The exposed edge of a β-strand offers backbone hydrogen bonds to almost any strand that lines up with it, so a binder must also find side chains that suit the surface around it. Here that surface includes neighbouring helices and mixes aromatic rings with charged groups. The target is a DUF4359 domain-containing protein from Kordia, possibly just one domain of it.

Target sequence: MRLILITIISLITFSVSAQSKDEIIKELESVLKKHCISTQLKNAEIYYNTEEKIFDFGTRYNLRTTKLTYEFAGTAQEPIHMLQFVRDEKPNSSTSFFFDTKKSVYRVLDLIYLLKKLE

The starting design is a 69-residue minibinder: MIIIRITFLSDDTLEVEVRDYPDPDDPDDPVILIFAHVRVEPDEPVSEAIDDAFDDILEAAQEVFFLNQ

The two are predicted to dock like this:
Amino acid sequence: MRLILITIISLITFSVSAQSKDEIIKELESVLKKHCISTQLKNAEIYYNTEEKIFDFGTRYNLRTTKLTYEFAGTAQEPIHMLQFVRDEKPNSSTSFFFDTKKSVYRVLDLIYLLKKLE
Amino acid sequence: MIIIRITFLSDDTLEVEVRDYPDPDDPDDPVILIFAHVRVEPDEPVSEAIDDAFDDILEAAQEVFFLNQ
Repeated sequence: MRLILITIISLITFSVSAQSKDEIIKELESVLKKHCISTQLKNAEIYYNTEEKIFDFGTRYNLRTTKLTYEFAGTAQEPIHMLQFVRDEKPNSSTSFFFDTKKSVYRVLDLIYLLKKLE
Repeated sequence: MIIIRITFLSDDTLEVEVRDYPDPDDPDDPVILIFAHVRVEPDEPVSEAIDDAFDDILEAAQEVFFLNQ
């Protein structure tokens, strides 16, 4: 009984942390390619340094000192979904991603926060 | 023009701001319709926290429009 319970707990814990950095980055690149409107950022190659928490898509952001902002603007006919990386100490130094759907911004945010949780 | 902005201030706090720019030629004088800080539960996915904040914003906006009509 105790051995079975320990095994179940270990499987649950392993499943929660099973998504690897490489899988998260691959999905991020896929969402950008499918849903990012900006041609320059759409095909970005993404790197993540887990120890430093540096997110790199051609421009490097330290996730410890970067605010992520989701902004909805426009109209029902032409909605604009913007995700912005803003450096805390250099707010004029920012990068904006534009997406065709709210769902794609949500997915990108979820994946970035999964990366941030990696040890 | 109405702009909705959601900023992650920390791992557990969102800032929600709804602004109206009634004169597009005067970008320095927005009207702030909604401004709130929202707590994110520790086990809540970020996407659900944002979606809940959007639903709350839409509910509040509908009340404002109803009262002003």

Its first strand pairs with the target strand running from K67 to F72, while its first helix lies against the target's Y106, D110 and Y113. All structures and binding effects here are computed predictions and may be mistaken. Each step makes one swap in the binder and compares it with the best design so far.

Once I4V is made in the first strand, the binder is predicted to grip the target far more tightly. Isoleucine offered only a backbone hydrogen bond to the target's F72, whereas valine also nestles against that residue. Nearby, binder I2 gains a backbone bond to target G74 and contact with T75, suggesting that the strand's start now settles more closely. V4 is carried forward.

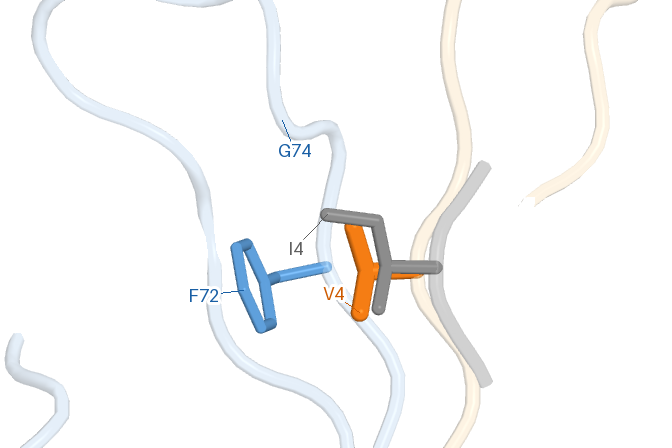
I4V beside target F72 and G74, with the old side chain gray, the new one orange and the target's residues blue. Dashes in these pictures mark polar contacts in a single prediction; the text counts only contacts that most of the models share.

In predicted binding, the M1E variant is impaired. Methionine at the start of the binder only grazes the target's A73 and T75, and glutamate does the same. These contacts do not explain the loss, and M1 stays.

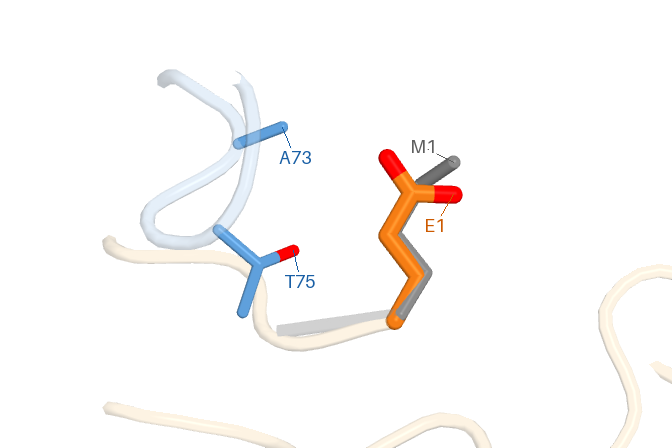
M1E with target A73 and T75.

I3R is predicted to yield a much looser binder. Isoleucine rests against the target's E71 and A73, but with arginine no reliable bound arrangement emerges. A branched hydrophobic residue favors strand geometry and may cover this patch better than a flexible charged one. I3 is retained.

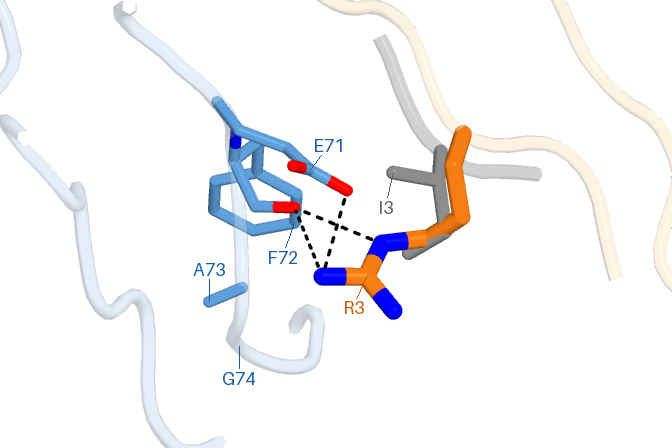
I3R alongside target E71, F72, A73 and G74.

Carrying I6M, the binder is expected to bind like the best design so far. This strand position keeps its backbone bond to the target's Y70 but loses its close side-chain fit there. Binder I50 now reaches Y70, which may compensate. The swap is not adopted.

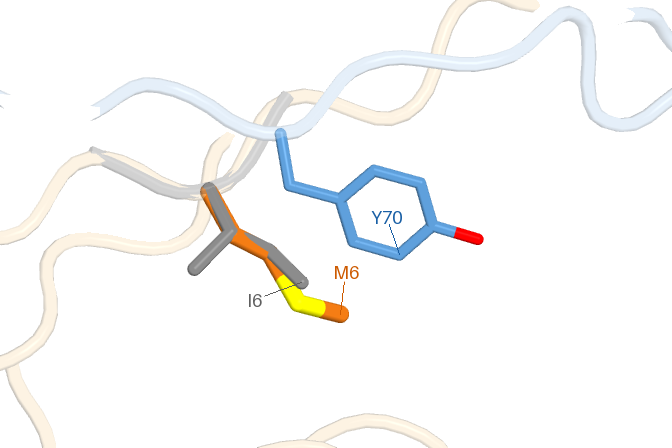
I6M next to target Y70.

Predicted binding after R5N moves sharply downward. In the first strand, arginine lies across the target's T69 and E71 and forms a salt bridge with E71. Short, neutral asparagine has neither that reach nor that charge, and the variant cannot be placed on the target with confidence. R5 stays.

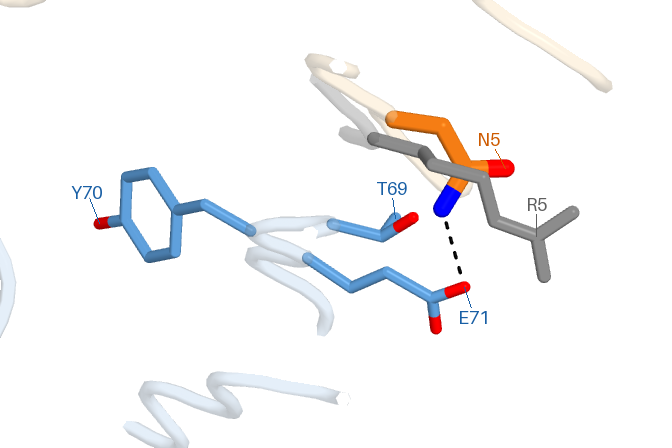
R5N with target T69, Y70 and E71.

R5K is probably a neutral change for predicted binding. Lysine still leans on the target's T69 but gives up both the contact and the salt bridge with E71, while binder T7 gains a closer fit to T69. The bridge therefore seems dispensable when the side chain remains long and positive. Arginine is kept.

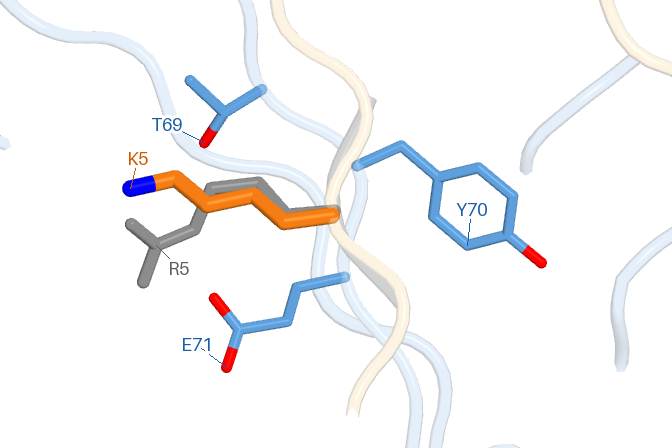
R5K with target T69, Y70 and E71.

With R5I in place, the modelled grip is far looser. No dependable complex replaces arginine's contacts with target T69 and E71. Isoleucine generally suits strands, so its lack of length and charge over this polar patch is a likelier cause. The swap is dropped.

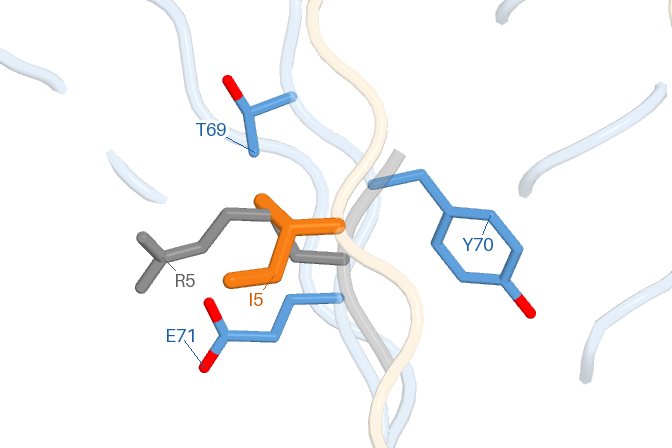
R5I laid onto the earlier design's pose, near target T69, Y70 and E71.

The I50T variant, altered in the first helix, is severely impaired in predicted binding. Threonine touches the target's Y106 as isoleucine did, but it is smaller and brings a hydroxyl to an aromatic surface. The effect seems to spread: binder F54 picks up target K102, while I2 loses G74 and T75 and V4 loses its close fit to F72. I50 remains.

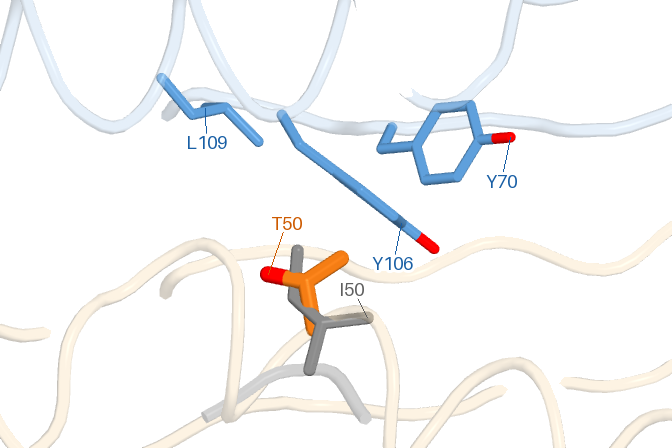
I50T among target Y70, Y106 and L109.

R5A yields a looser binder in the prediction. Alanine still touches the target's E71 but loses T69 and the salt bridge, consistent with a preference for a long, positive side chain. The contacts do not show why it costs less than asparagine or isoleucine. R5 is retained.

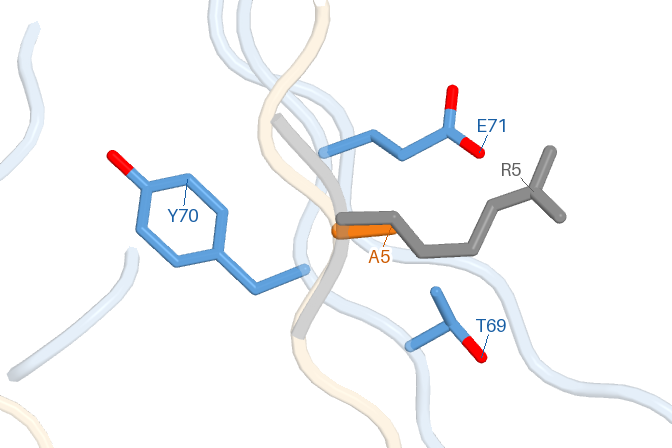
R5A with target T69, Y70 and E71.

With M1R, the binder is expected to bind far worse. Arginine merely brushes the target's G74, where methionine brushed A73 and T75. Binder I2 also lets go of G74 and T75, and V4 no longer nestles against F72. Both charges have now fared worse than methionine, so this end of the strand may prefer a nonpolar residue. M1 stays.

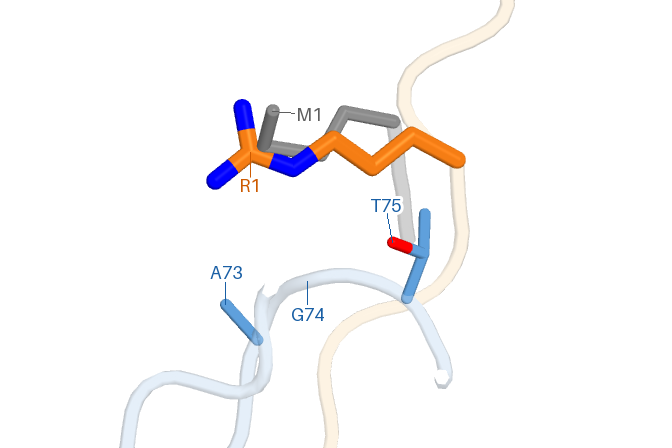
M1R near target A73, G74 and T75.

After F8Y, predicted binding falls steeply. Phenylalanine, late in the first strand, bonds to the backbone of target L68 and tucks its ring among L68, L109 and Y113. Tyrosine leaves the binding mode uncertain, perhaps because this hydrophobic pocket has no room or partner for a hydroxyl. F8 is kept.

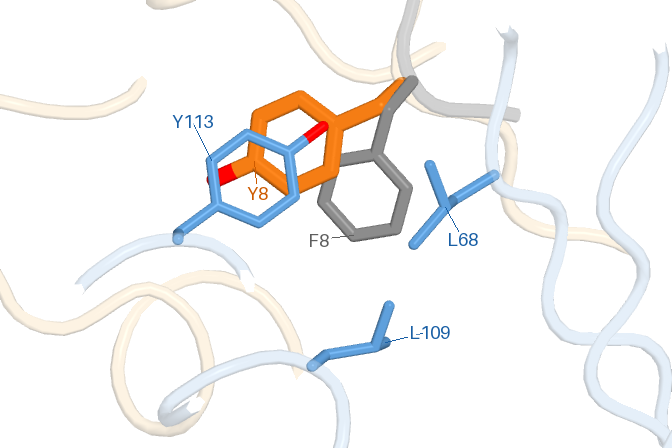
F8Y among target L68, L109 and Y113.

I6F is predicted to make a better binder. Phenylalanine preserves both the backbone bond and the side-chain contact with the target's Y70. In the binder's helix, I50 gains contact with Y70 and V46 with target D110. Methionine also brought I50 to Y70 but lost its own fit, so the ring's advantage may be that it allows both. F6 joins V4 in the best design so far.

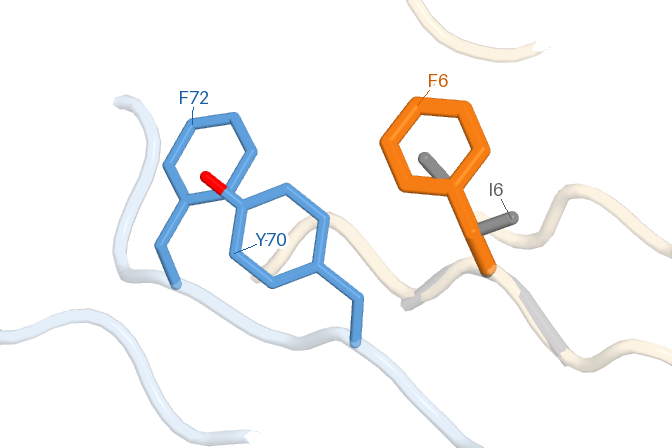
I6F beside target Y70 and F72.

When I3R is made in this updated design, it is predicted to grip more loosely. Arginine trades isoleucine's snug contact with target E71 for a salt bridge and still touches A73, but binder I2 loses its bonds to G74 and T75 and its fit against T75. The new charge pair apparently cannot repay loosening the strand's start. I3 stays.

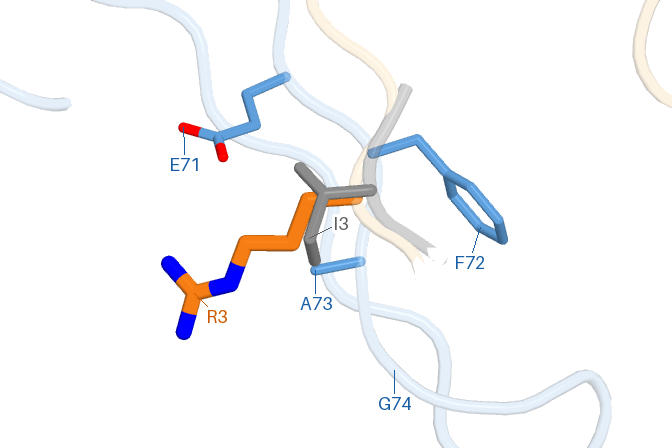
I3R in the updated design, alongside target E71, F72, A73 and G74.

Modelled binding is impaired in the H37Y variant. Neither residue at this position in the binder's third strand makes lasting contact with the target. Even so, binder I2 loses target T75 and I3 loses A73, while F54 gains K102. The effect is presumably indirect, and H37 is retained.

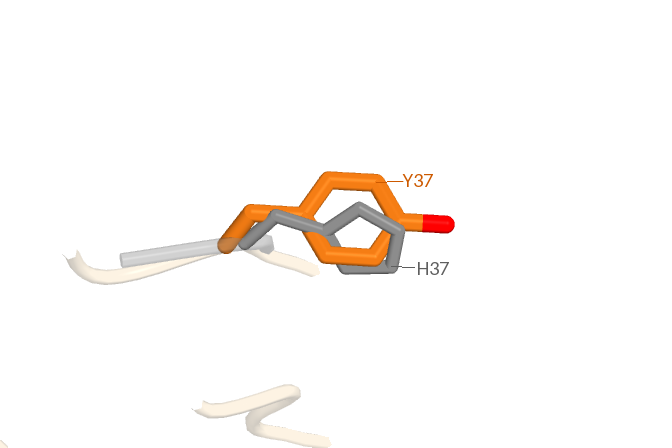
H37Y, with no target residue close enough to be drawn.

D11S gives a binder that is predicted to be looser. Aspartate, in the loop after the first strand, forms a salt bridge with the target's K116, whereas serine finds no consistent partner. Binder I2 also loses its hydrogen bond to target T75. The charge pair likely helps secure this edge of the interface, and D11 stays.

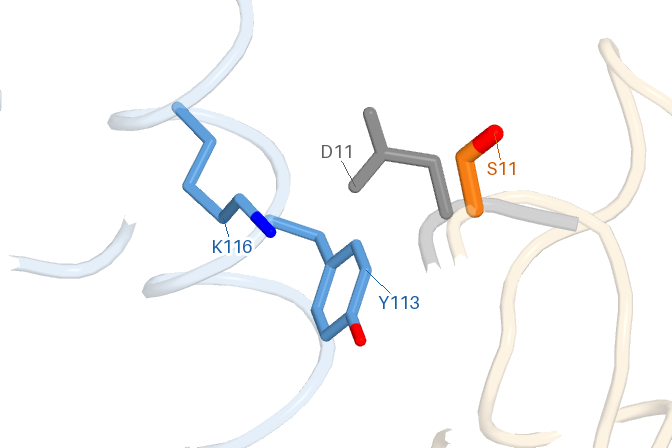
D11S near target Y113 and K116.

Carrying S47R, the binder is predicted to bind much worse. Serine, early in the first helix, sits against the target's Y106 and hydrogen-bonds to D110 through both backbone and side chain. Although arginine could in principle pair with D110, no convincing complex is found. The swap is set aside.

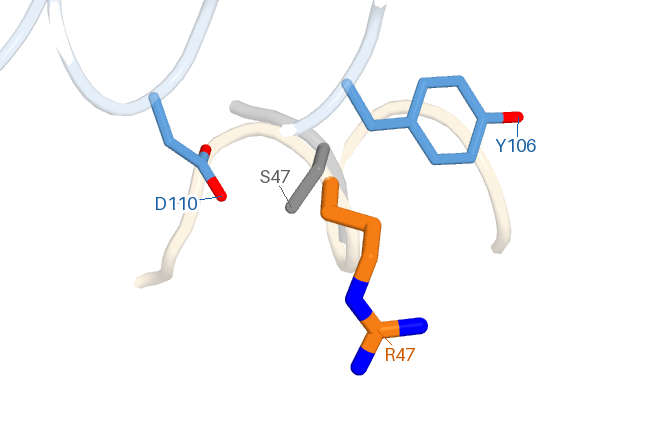
S47R with target Y106 and D110.

Computed binding after V46I moves downward. Valine, in the same helix, touches the target's L109, D110 and Y113 and makes a backbone hydrogen bond to D110. Isoleucine keeps that bond but loses the close fit to D110, and binder T7 loses its bond to target T69. The extra carbon may crowd the site, and V46 remains.

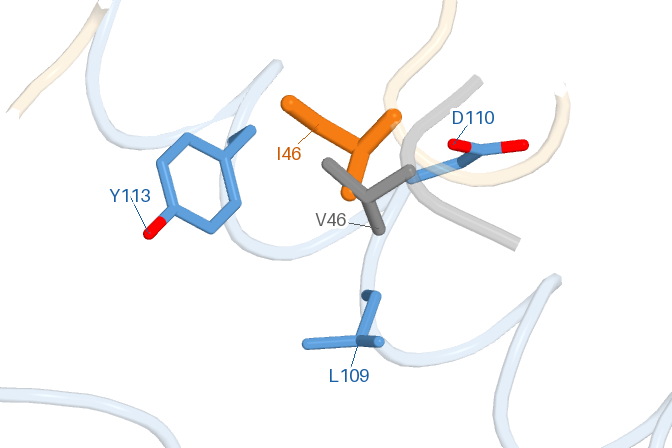
V46I among target L109, D110 and Y113.

S47K is probably neutral in its predicted effect. Lysine keeps contact with target Y106 but loses both bonds to D110. Binder D43 gains a salt bridge to target K117 and V46 reaches Y106, perhaps offsetting lost links from binder F8, D11 and D51 to target L68, K116 and Y106, respectively. Charge or length alone thus cannot explain arginine's result here. S47 is kept.

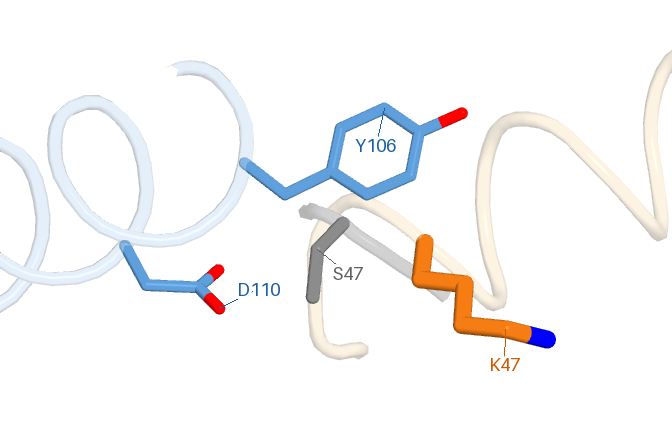
S47K with target Y106 and D110.

Once V4F is made, the binder is expected to grip more tightly. Phenylalanine keeps valine's backbone bond and contact with the target's F72 and extends to G74, although binder F8 loses its side-chain contact with target L68. Valine and phenylalanine both fit against F72 where isoleucine did not, so fit seems to matter more than size alone. F4 is carried forward.

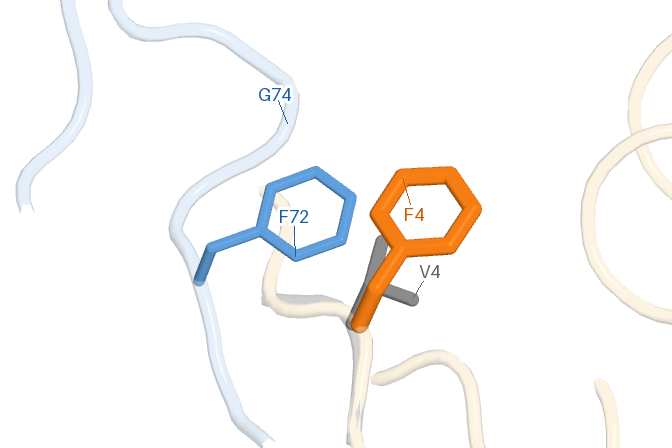
V4F beside target F72 and G74.

The best design overall differs from the start by I4F and I6F, and is predicted to bind far better, with a confidently modelled interface.

Final sequence: MIIFRFTFLSDDTLEVEVRDYPDPDDPDDPVILIFAHVRVEPDEPVSEAIDDAFDDILEAAQEVFFLNQ

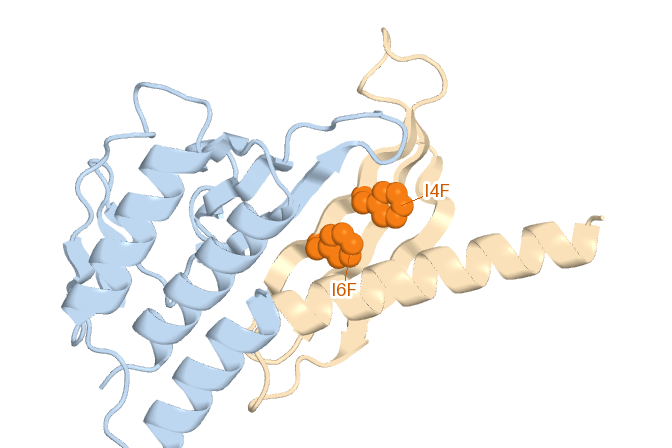
The final complex, with the target pale blue, the binder pale orange and the side chains that differ from the start as orange spheres.

For this target, the predictions favor a strand whose positions 2, 4, 6 and 8 pair with the backbone of target G74, F72, Y70 and L68. Phenylalanine is preferred at binder positions 4 and 6, against target F72 and Y70, and at 8, against L109 and Y113. Between them, position 3 favors hydrophobic isoleucine, while position 5 favors arginine or lysine over the target's T69 and E71. Binder D11 supplies an acidic partner for target K116. In the binder's helix, compact V46 and hydrophobic I50 suit the target's helical face, and S47 hydrogen-bonds to D110, though lysine is tolerated there.

The predictions argue against a charge at binder position 1, arginine at 3 or 47, shorter uncharged residues at 5, an added hydroxyl at 8 or 50, serine at 11, extra bulk at 46 and tyrosine at 37. Above all, they favor nonpolar side chains that fit the target's aromatic residues while leaving the strand paired along its full length.